The target is a histidine kinase from a Planctomycetota bacterium, possibly just one domain of it.

Target sequence: MTSVRILVGKQKRVVFVDQEVSVRDAAKAMAQSNVGCTAVMEGGRLAGLFTERDVLKRVLLQDLDVDAVLVRDVMTTEIITTKGDTDIRLARILMREHHIRHLPVLDDSDGSLIGVLSIRDLVLEEIAEVQKYLHLEES

Starting minibinder: EEEEEEEEEEELRRFLYSFKDPELLAEYEYFDPRLGRRIRFFEFRLPDGRELIFLMVPIPPAQ

Here is the predicted structure of the unmutated complex.
């Protein structure tokens, strides 16, 4: 049984930004880290998510000044979270049913945010499992 | 002033606690003139191998 904590731990980078940074700074951090989503924090707690889709729909198409607009004003605030011991199959169901592409993962003990799972992470894990199976069959 | 600096460091320490023993790779601070905010940038190496990027805005003073 593979947990979401294990899968999040396989990512290369994770980005966290305070909700009071500019849209430009958040987008730059995302681009430089090659991630499509950053967690947005209010002090020590998760306040929302800021995604490439938010940049498109809530910033660029609204013609907002990225140097003057705070992330908290354009971020996604209605978020579903999961705990680190959640099975990845349940996480996939949750993301499908709620139509979300990013799922924040909280530590089982203290509820702190440890990372953000993406649909891509789940797909890559499934592909890796299939390829491992096929390799064993061929050997 | 020292109480504010202690609160900023405690905020950072609390944030990092859940990541177990992160290794600091880079740290700098800049001022965002459009927003009037100090921004603290951090880059860490986590024990699980991930790189963590964190942009912190220090907690504002009490009103």

All structures and changes in binding described here are predicted, not measured.

## Mutant 1

The starting binder, our first reference, receives p.Leu55Lys and p.Met56Asn. Leu55 makes backbone hydrogen bonds with target Phe16 and Asp18 and rests against Val17 and Asp25; Met56 only grazes Asp18. The prediction flags a large affinity loss, with no reliable binding arrangement. Lysine may be a poor neighbour for the hydrophobic Val17.

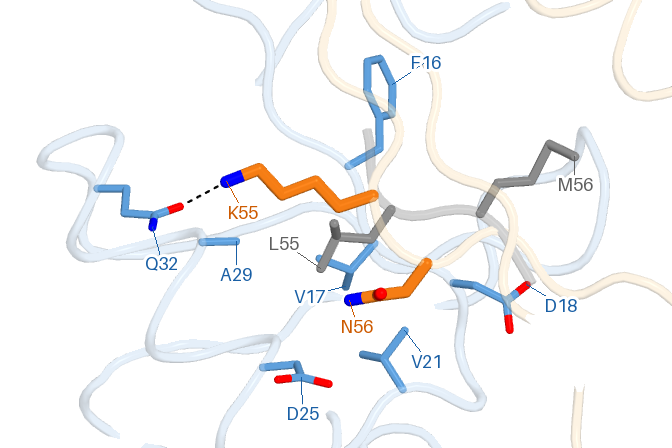
Binder edits p.Leu55Lys and p.Met56Asn near target Phe16, Val17, Asp18 and Asp25, with old side chains gray, new ones orange and target residues blue. Throughout, dashed lines are the polar contacts of just the one model drawn; the text counts only contacts that most of the models share.

## Mutant 2

The edits are p.Phe54Trp and p.Leu55Ile, on a strand where Phe54 touches target Phe16 and Leu55 touches Val17 and Asp25. Modelling places the pair far below the reference. Trp54 additionally reaches target Val17, Asp18 and Met41, while Ile55 keeps its backbone bonds and trades Asp25 for Val21. These contacts do not explain the drop.

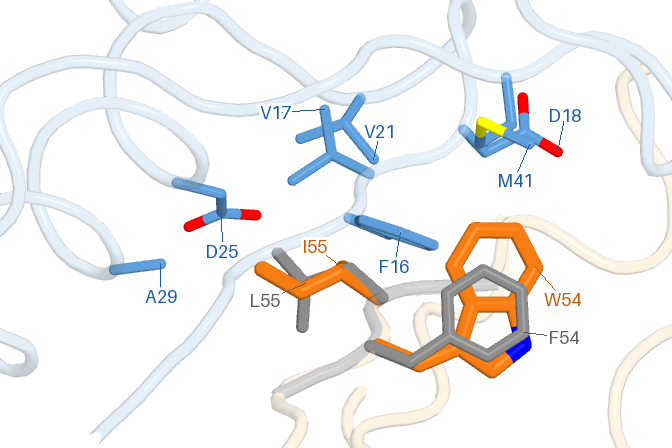
Edits p.Phe54Trp and p.Leu55Ile near target Phe16, Val17, Val21 and Met41.

## Mutant 3

With p.Leu35Glu, a loop leucine nestled among target Val21, Ser22, Ala68 and Leu70 changes. Alongside it, p.Glu51Asp shortens a residue that salt-bridges target Arg13 and bonds to the backbone of Lys12 and Val14. Together they severely compromise predicted affinity, leaving the placement uncertain. Charge probably suits that greasy patch badly, and aspartate may fall short of Arg13.

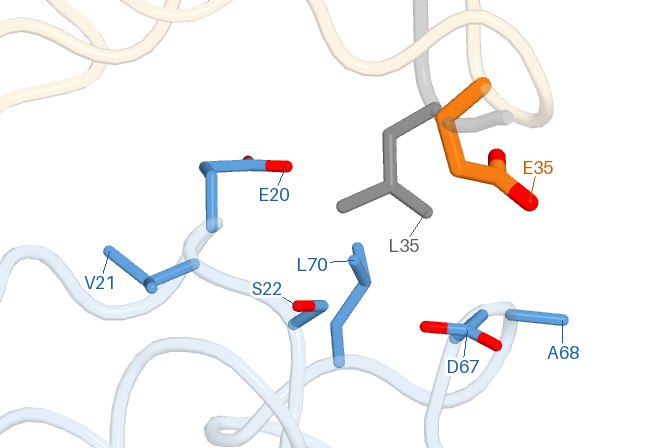
Edit p.Leu35Glu among target Val21, Ser22, Ala68 and Leu70.

## Mutant 4

Here the binder takes p.Phe15Ala and p.Gly36Asn. Helix residue Phe15 leans on target Phe16, while Gly36 has no consistent contact. This variant is expected to gain affinity and becomes the reference.

Ala15 now meets target Gly44, as does binder Arg14, and binder Ser18 engages target Ser112 and the Leu113 backbone. Asn36 stays clear, and binder Ile53 loses target Val15. A smaller residue 15 may let the helix settle closer, though neither edit is tested alone.

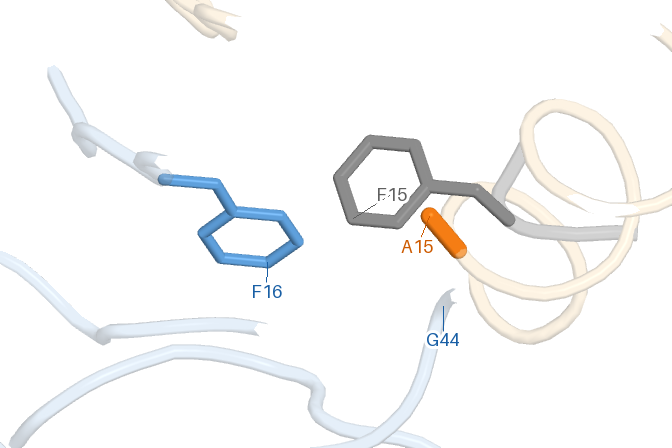
Edit p.Phe15Ala beside target Phe16 and Gly44.

## Mutant 5

The new reference receives p.Arg50Tyr and p.Leu55Tyr. Arg50 lies along target Val8, Gly9, Gln11 and Lys12 and hydrogen-bonds to the Ile114 backbone; Leu55 sits against target Val17. Predicted affinity falls steeply, and no trustworthy complex emerges. Stiff rings may fit neither site, and tyrosine cannot readily mimic arginine's flexible reach.

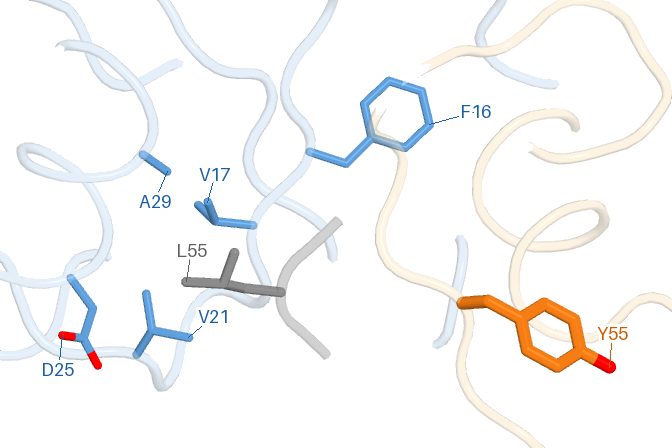
Edit p.Leu55Tyr, laid onto the earlier design's pose, near target Val17, Val21 and Asp25.

## Mutant 6

The edits p.Tyr30Asn and p.Phe54Lys replace a hydrogen-bond partner of target Asp25 and a ring touching target Phe16. The binder bearing them is predicted to engage much less tightly than the reference. Its position is unresolved, but asparagine may be too short, and lysine brings charge to a hydrophobic contact.

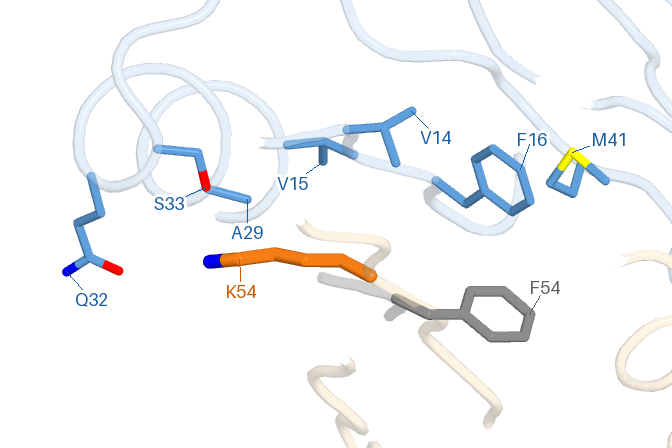
Edit p.Phe54Lys, overlaid on the earlier design's pose, near target Val14, Phe16 and Met41.

## Mutant 7

This mutant combines p.Leu46Gln, at a residue just brushing target Val14, with p.Arg50Phe, at the arginine bonded to target Ile114. A large affinity loss is flagged, without a dependable model of the complex. Phenylalanine has no side-chain hydrogen-bond donor, which could account for it.

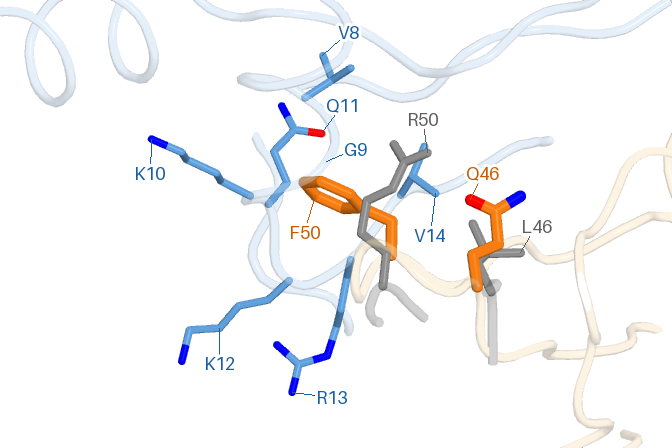
Edits p.Leu46Gln and p.Arg50Phe, laid onto the earlier design's pose, near target Val8, Gly9, Gln11 and Val14.

## Mutant 8

Next come p.Arg14Gln and p.Leu52Val. Binder Arg14 bonds to the target's Gly43 backbone and touches Gly44 and Arg45; Leu52 covers target Val14 and Phe16. The calculation puts this pair well below the reference. Gln14 only skims Gly44, and Val52 retains just Phe16. Shorter side chains seem to loosen both sites, despite a new salt bridge from binder Lys20 to target Asp110.

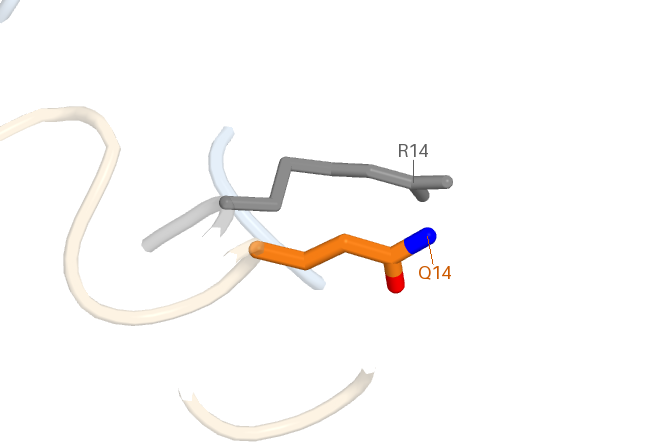
Edit p.Arg14Gln, with the old binder laid onto the new pose and no target residue close enough to draw.

## Mutant 9

The binder gets p.Glu11Asp and p.Leu52Phe. Glu11 touches target Gly43 and sits near the like-charged Asp18, while Leu52 contacts target Val14 and Phe16. The edits sharply weaken predicted binding, and the docking is uncertain. Aspartate keeps the negative charge, and phenylalanine may crowd a site sized for leucine.

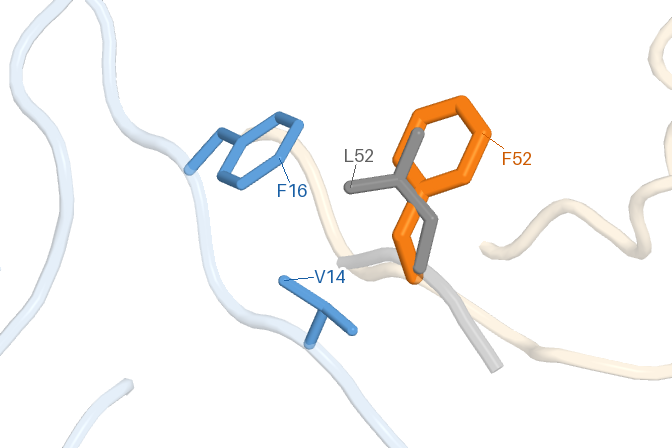
Edit p.Leu52Phe beside target Val14 and Phe16.

## Mutant 10

In p.Phe19Ile and p.Phe54Val, two rings touching target Phe16 are replaced; Phe19 also touches target Ile114. This variant is expected to lose much of its affinity. The binder shifts: Ile19 has no lasting contact, Val54 hardly reaches Phe16, and binder Arg14 loses its bond to target Gly43. The rings probably help seat the binder around Phe16.

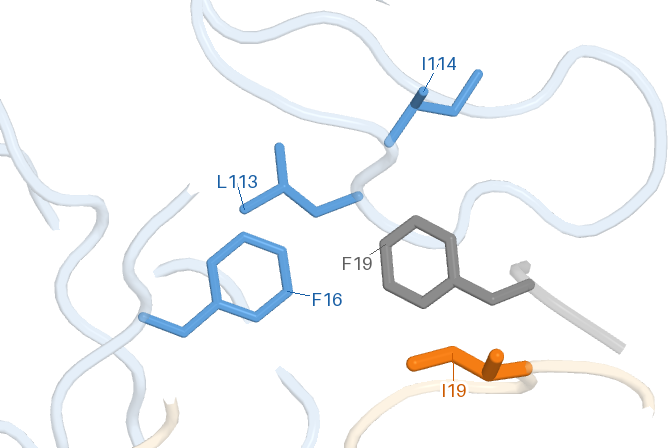
Edit p.Phe19Ile near target Phe16, Leu113 and Ile114.

## Mutant 11

The edits are p.Ile39Tyr, at a residue marginally touching target Val21, and p.Leu52Val, against target Val14 and Phe16. Computed affinity drops a long way, with no convincing bound arrangement. Valine may again be too short, though both of its appearances come with another edit.

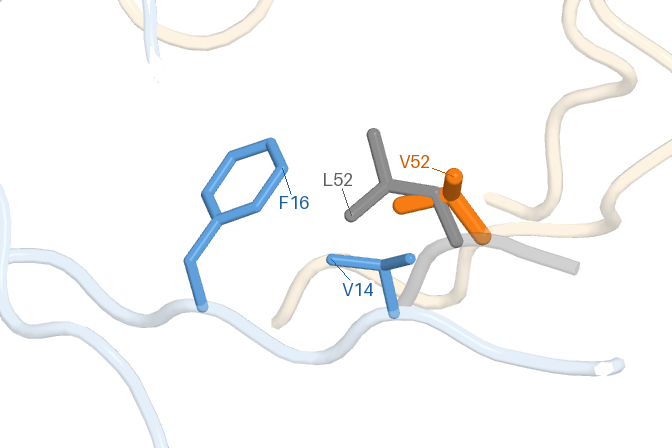
Edit p.Leu52Val next to target Val14 and Phe16.

## Mutant 12

Here p.Phe19Tyr adds a hydroxyl to the ring against target Phe16 and Ile114, and p.Asp32Glu lengthens an acid near target Asp25. This binder is modelled as engaging far less tightly than the reference, and cannot be placed reliably. Burying a hydroxyl may be costly, and the like charges remain.

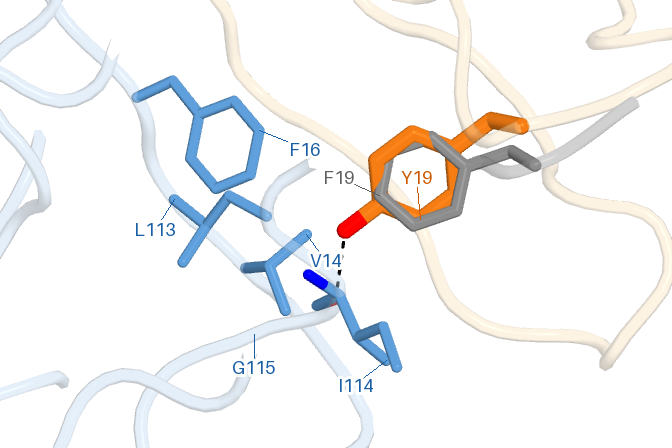
Edit p.Phe19Tyr near target Phe16, Leu113 and Ile114.

## Mutant 13

This mutant carries p.Ile39Pro and p.Arg50Gly. Ile39 grazes target Val21, and Arg50 stretches along the target's Val8 to Lys12 region. The prediction flags a major affinity loss and gives no credible placement. Glycine removes the whole arginine side chain, and proline may disrupt the binder's strand.

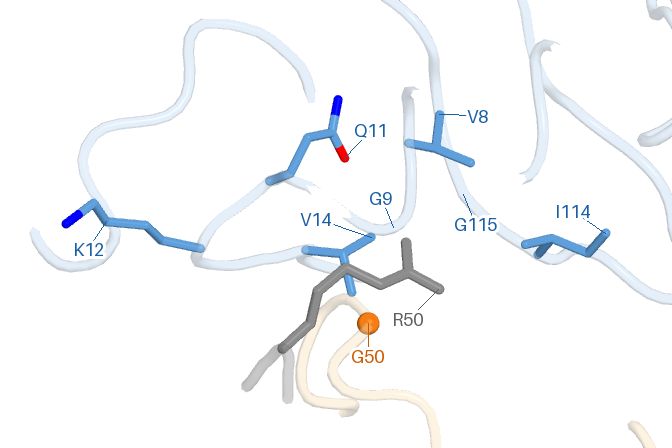
Edit p.Arg50Gly, laid onto the earlier design's pose, near target Val8, Gly9, Gln11 and Ile114.

## Mutant 14

The edits p.Leu52Gly and p.Val57Tyr alter contacts with target Val14 and Phe16, and with target Asp18 and Glu20, respectively. Modelling ranks the pair far beneath the reference, without a settled complex. Glycine presumably leaves a hydrophobic gap, and tyrosine may be too bulky.

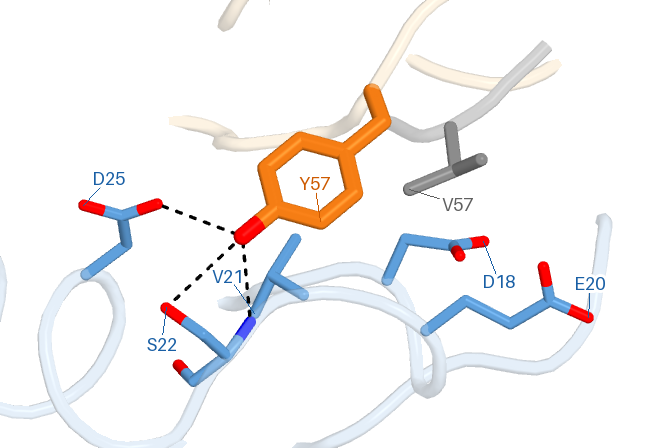
Edit p.Val57Tyr near target Asp18, Glu20 and Val21.

## Mutant 15

Now the binder takes p.Leu46Ile and p.Ile53Ser. Leu46 lightly touches target Val14, while Ile53 pairs through its backbone with target Val14 and Phe16. Predicted affinity is heavily compromised, and the binding mode is unclear. Serine can make the same backbone bonds, but it favors strands less than isoleucine and may weaken the pairing.

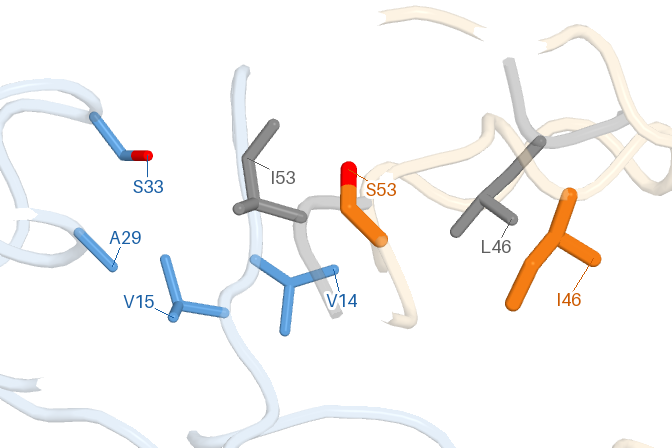
Edits p.Leu46Ile and p.Ile53Ser, overlaid on the earlier design's pose, near target Val14, Val15, Ala29 and Ser33.

## Mutant 16

The edits are p.Tyr17Val, where the ring meets target Asp110, and p.Val57Ile, beside target Asp18 and Glu20. The variant is expected to lose affinity by a wide margin. Val17 makes only glancing contact with target Asp110 and Ser112, whereas Ile57 adds target Val21 and binder Ile53 regains target Val15. Losing the tyrosine may outweigh those additions.

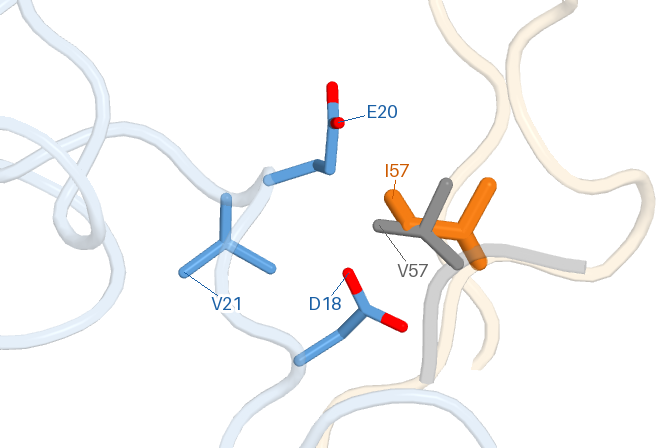
Edit p.Val57Ile beside target Asp18, Glu20 and Val21.

## Mutant 17

With p.Phe19Ile and p.Phe54Pro, both rings against target Phe16 change again. Computed affinity falls drastically, and no reliable complex forms in the model. Besides removing aromatic contact, the pair puts a proline in the pairing strand, probably distorting it.

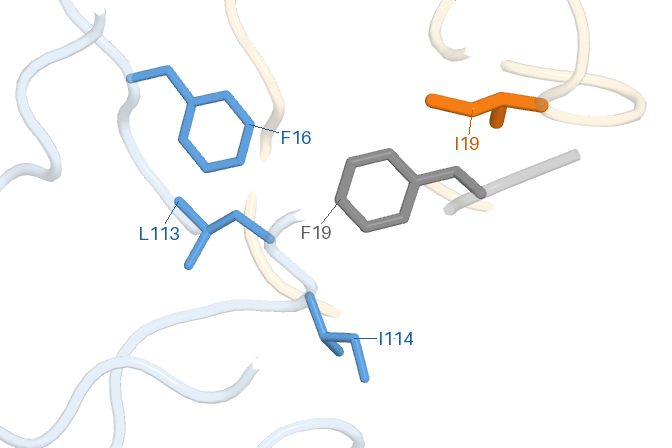
Edit p.Phe19Ile, laid onto the earlier design's pose, near target Phe16, Leu113 and Ile114.

## Mutant 18

The binder receives p.Glu11Thr and p.Ser18Gly. Glu11 touches target Gly43 near the acidic Asp18; Ser18 hydrogen-bonds to target Ser112 and Leu113. This binder is predicted to engage more tightly than the reference and replaces it.

Thr11 keeps Gly43 without the like charge, and Gly18 keeps only the backbone bond to Ser112. Binder Ala15 gains target Phe16, Phe19 gains target Leu113, and Arg50 gives up target Lys12 while bonding to the Val8 backbone. Reduced repulsion and a more adaptable loop are both plausible causes, and cannot be separated here.

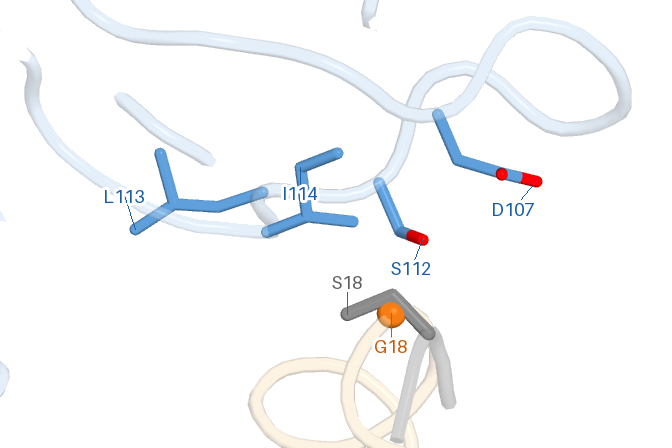
Edit p.Ser18Gly near target Ser112, Leu113 and Ile114.

## What the target wants

Mutant 18 is the best design overall, with a confidently predicted interface. It carries p.Glu11Thr, p.Phe15Ala, p.Ser18Gly and p.Gly36Asn.

Final sequence: EEEEEEEEEETLRRALYGFKDPELLAEYEYFDPRLNRRIRFFEFRLPDGRELIFLMVPIPPAQ

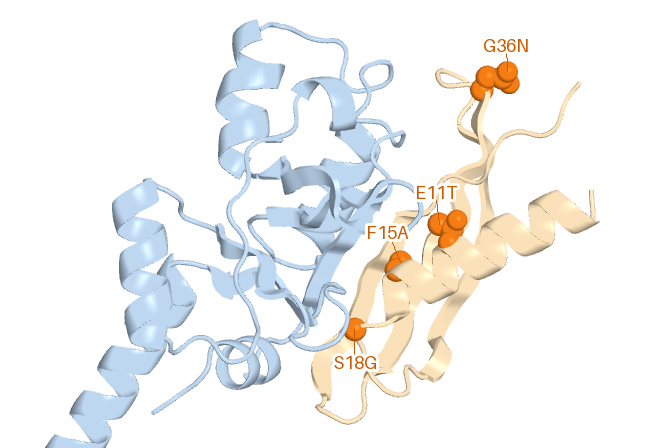
The final complex, with the target pale blue, the binder pale orange and side chains that differ from the start as orange spheres.

The predictions favor a binder strand, Glu51 to Leu55, paired backbone to backbone with target Lys12 to Asp18. Target Phe16 appears to want hydrophobic neighbours, supplied by binder Phe19, Leu52 and Phe54. Binder Leu35 covers the target's Val21, Ala68 and Leu70 patch, and Leu55 meets Val17.

Around this core, the models favor long hydrogen-bond donors at binder Arg14 and Arg50, tyrosines at 17 and 30, and Glu51 opposite target Arg13. Binder Arg34 and Arg37, never edited, add salt bridges to target Asp65 and Glu20. Small, uncharged residues are favored at binder positions 11, 15 and 18.

The predictions argue against charge in the hydrophobic contacts, proline or glycine in the pairing strand, and resizing the core side chains, even conservatively. Since every mutant carries two edits, these preferences for individual positions remain inferences.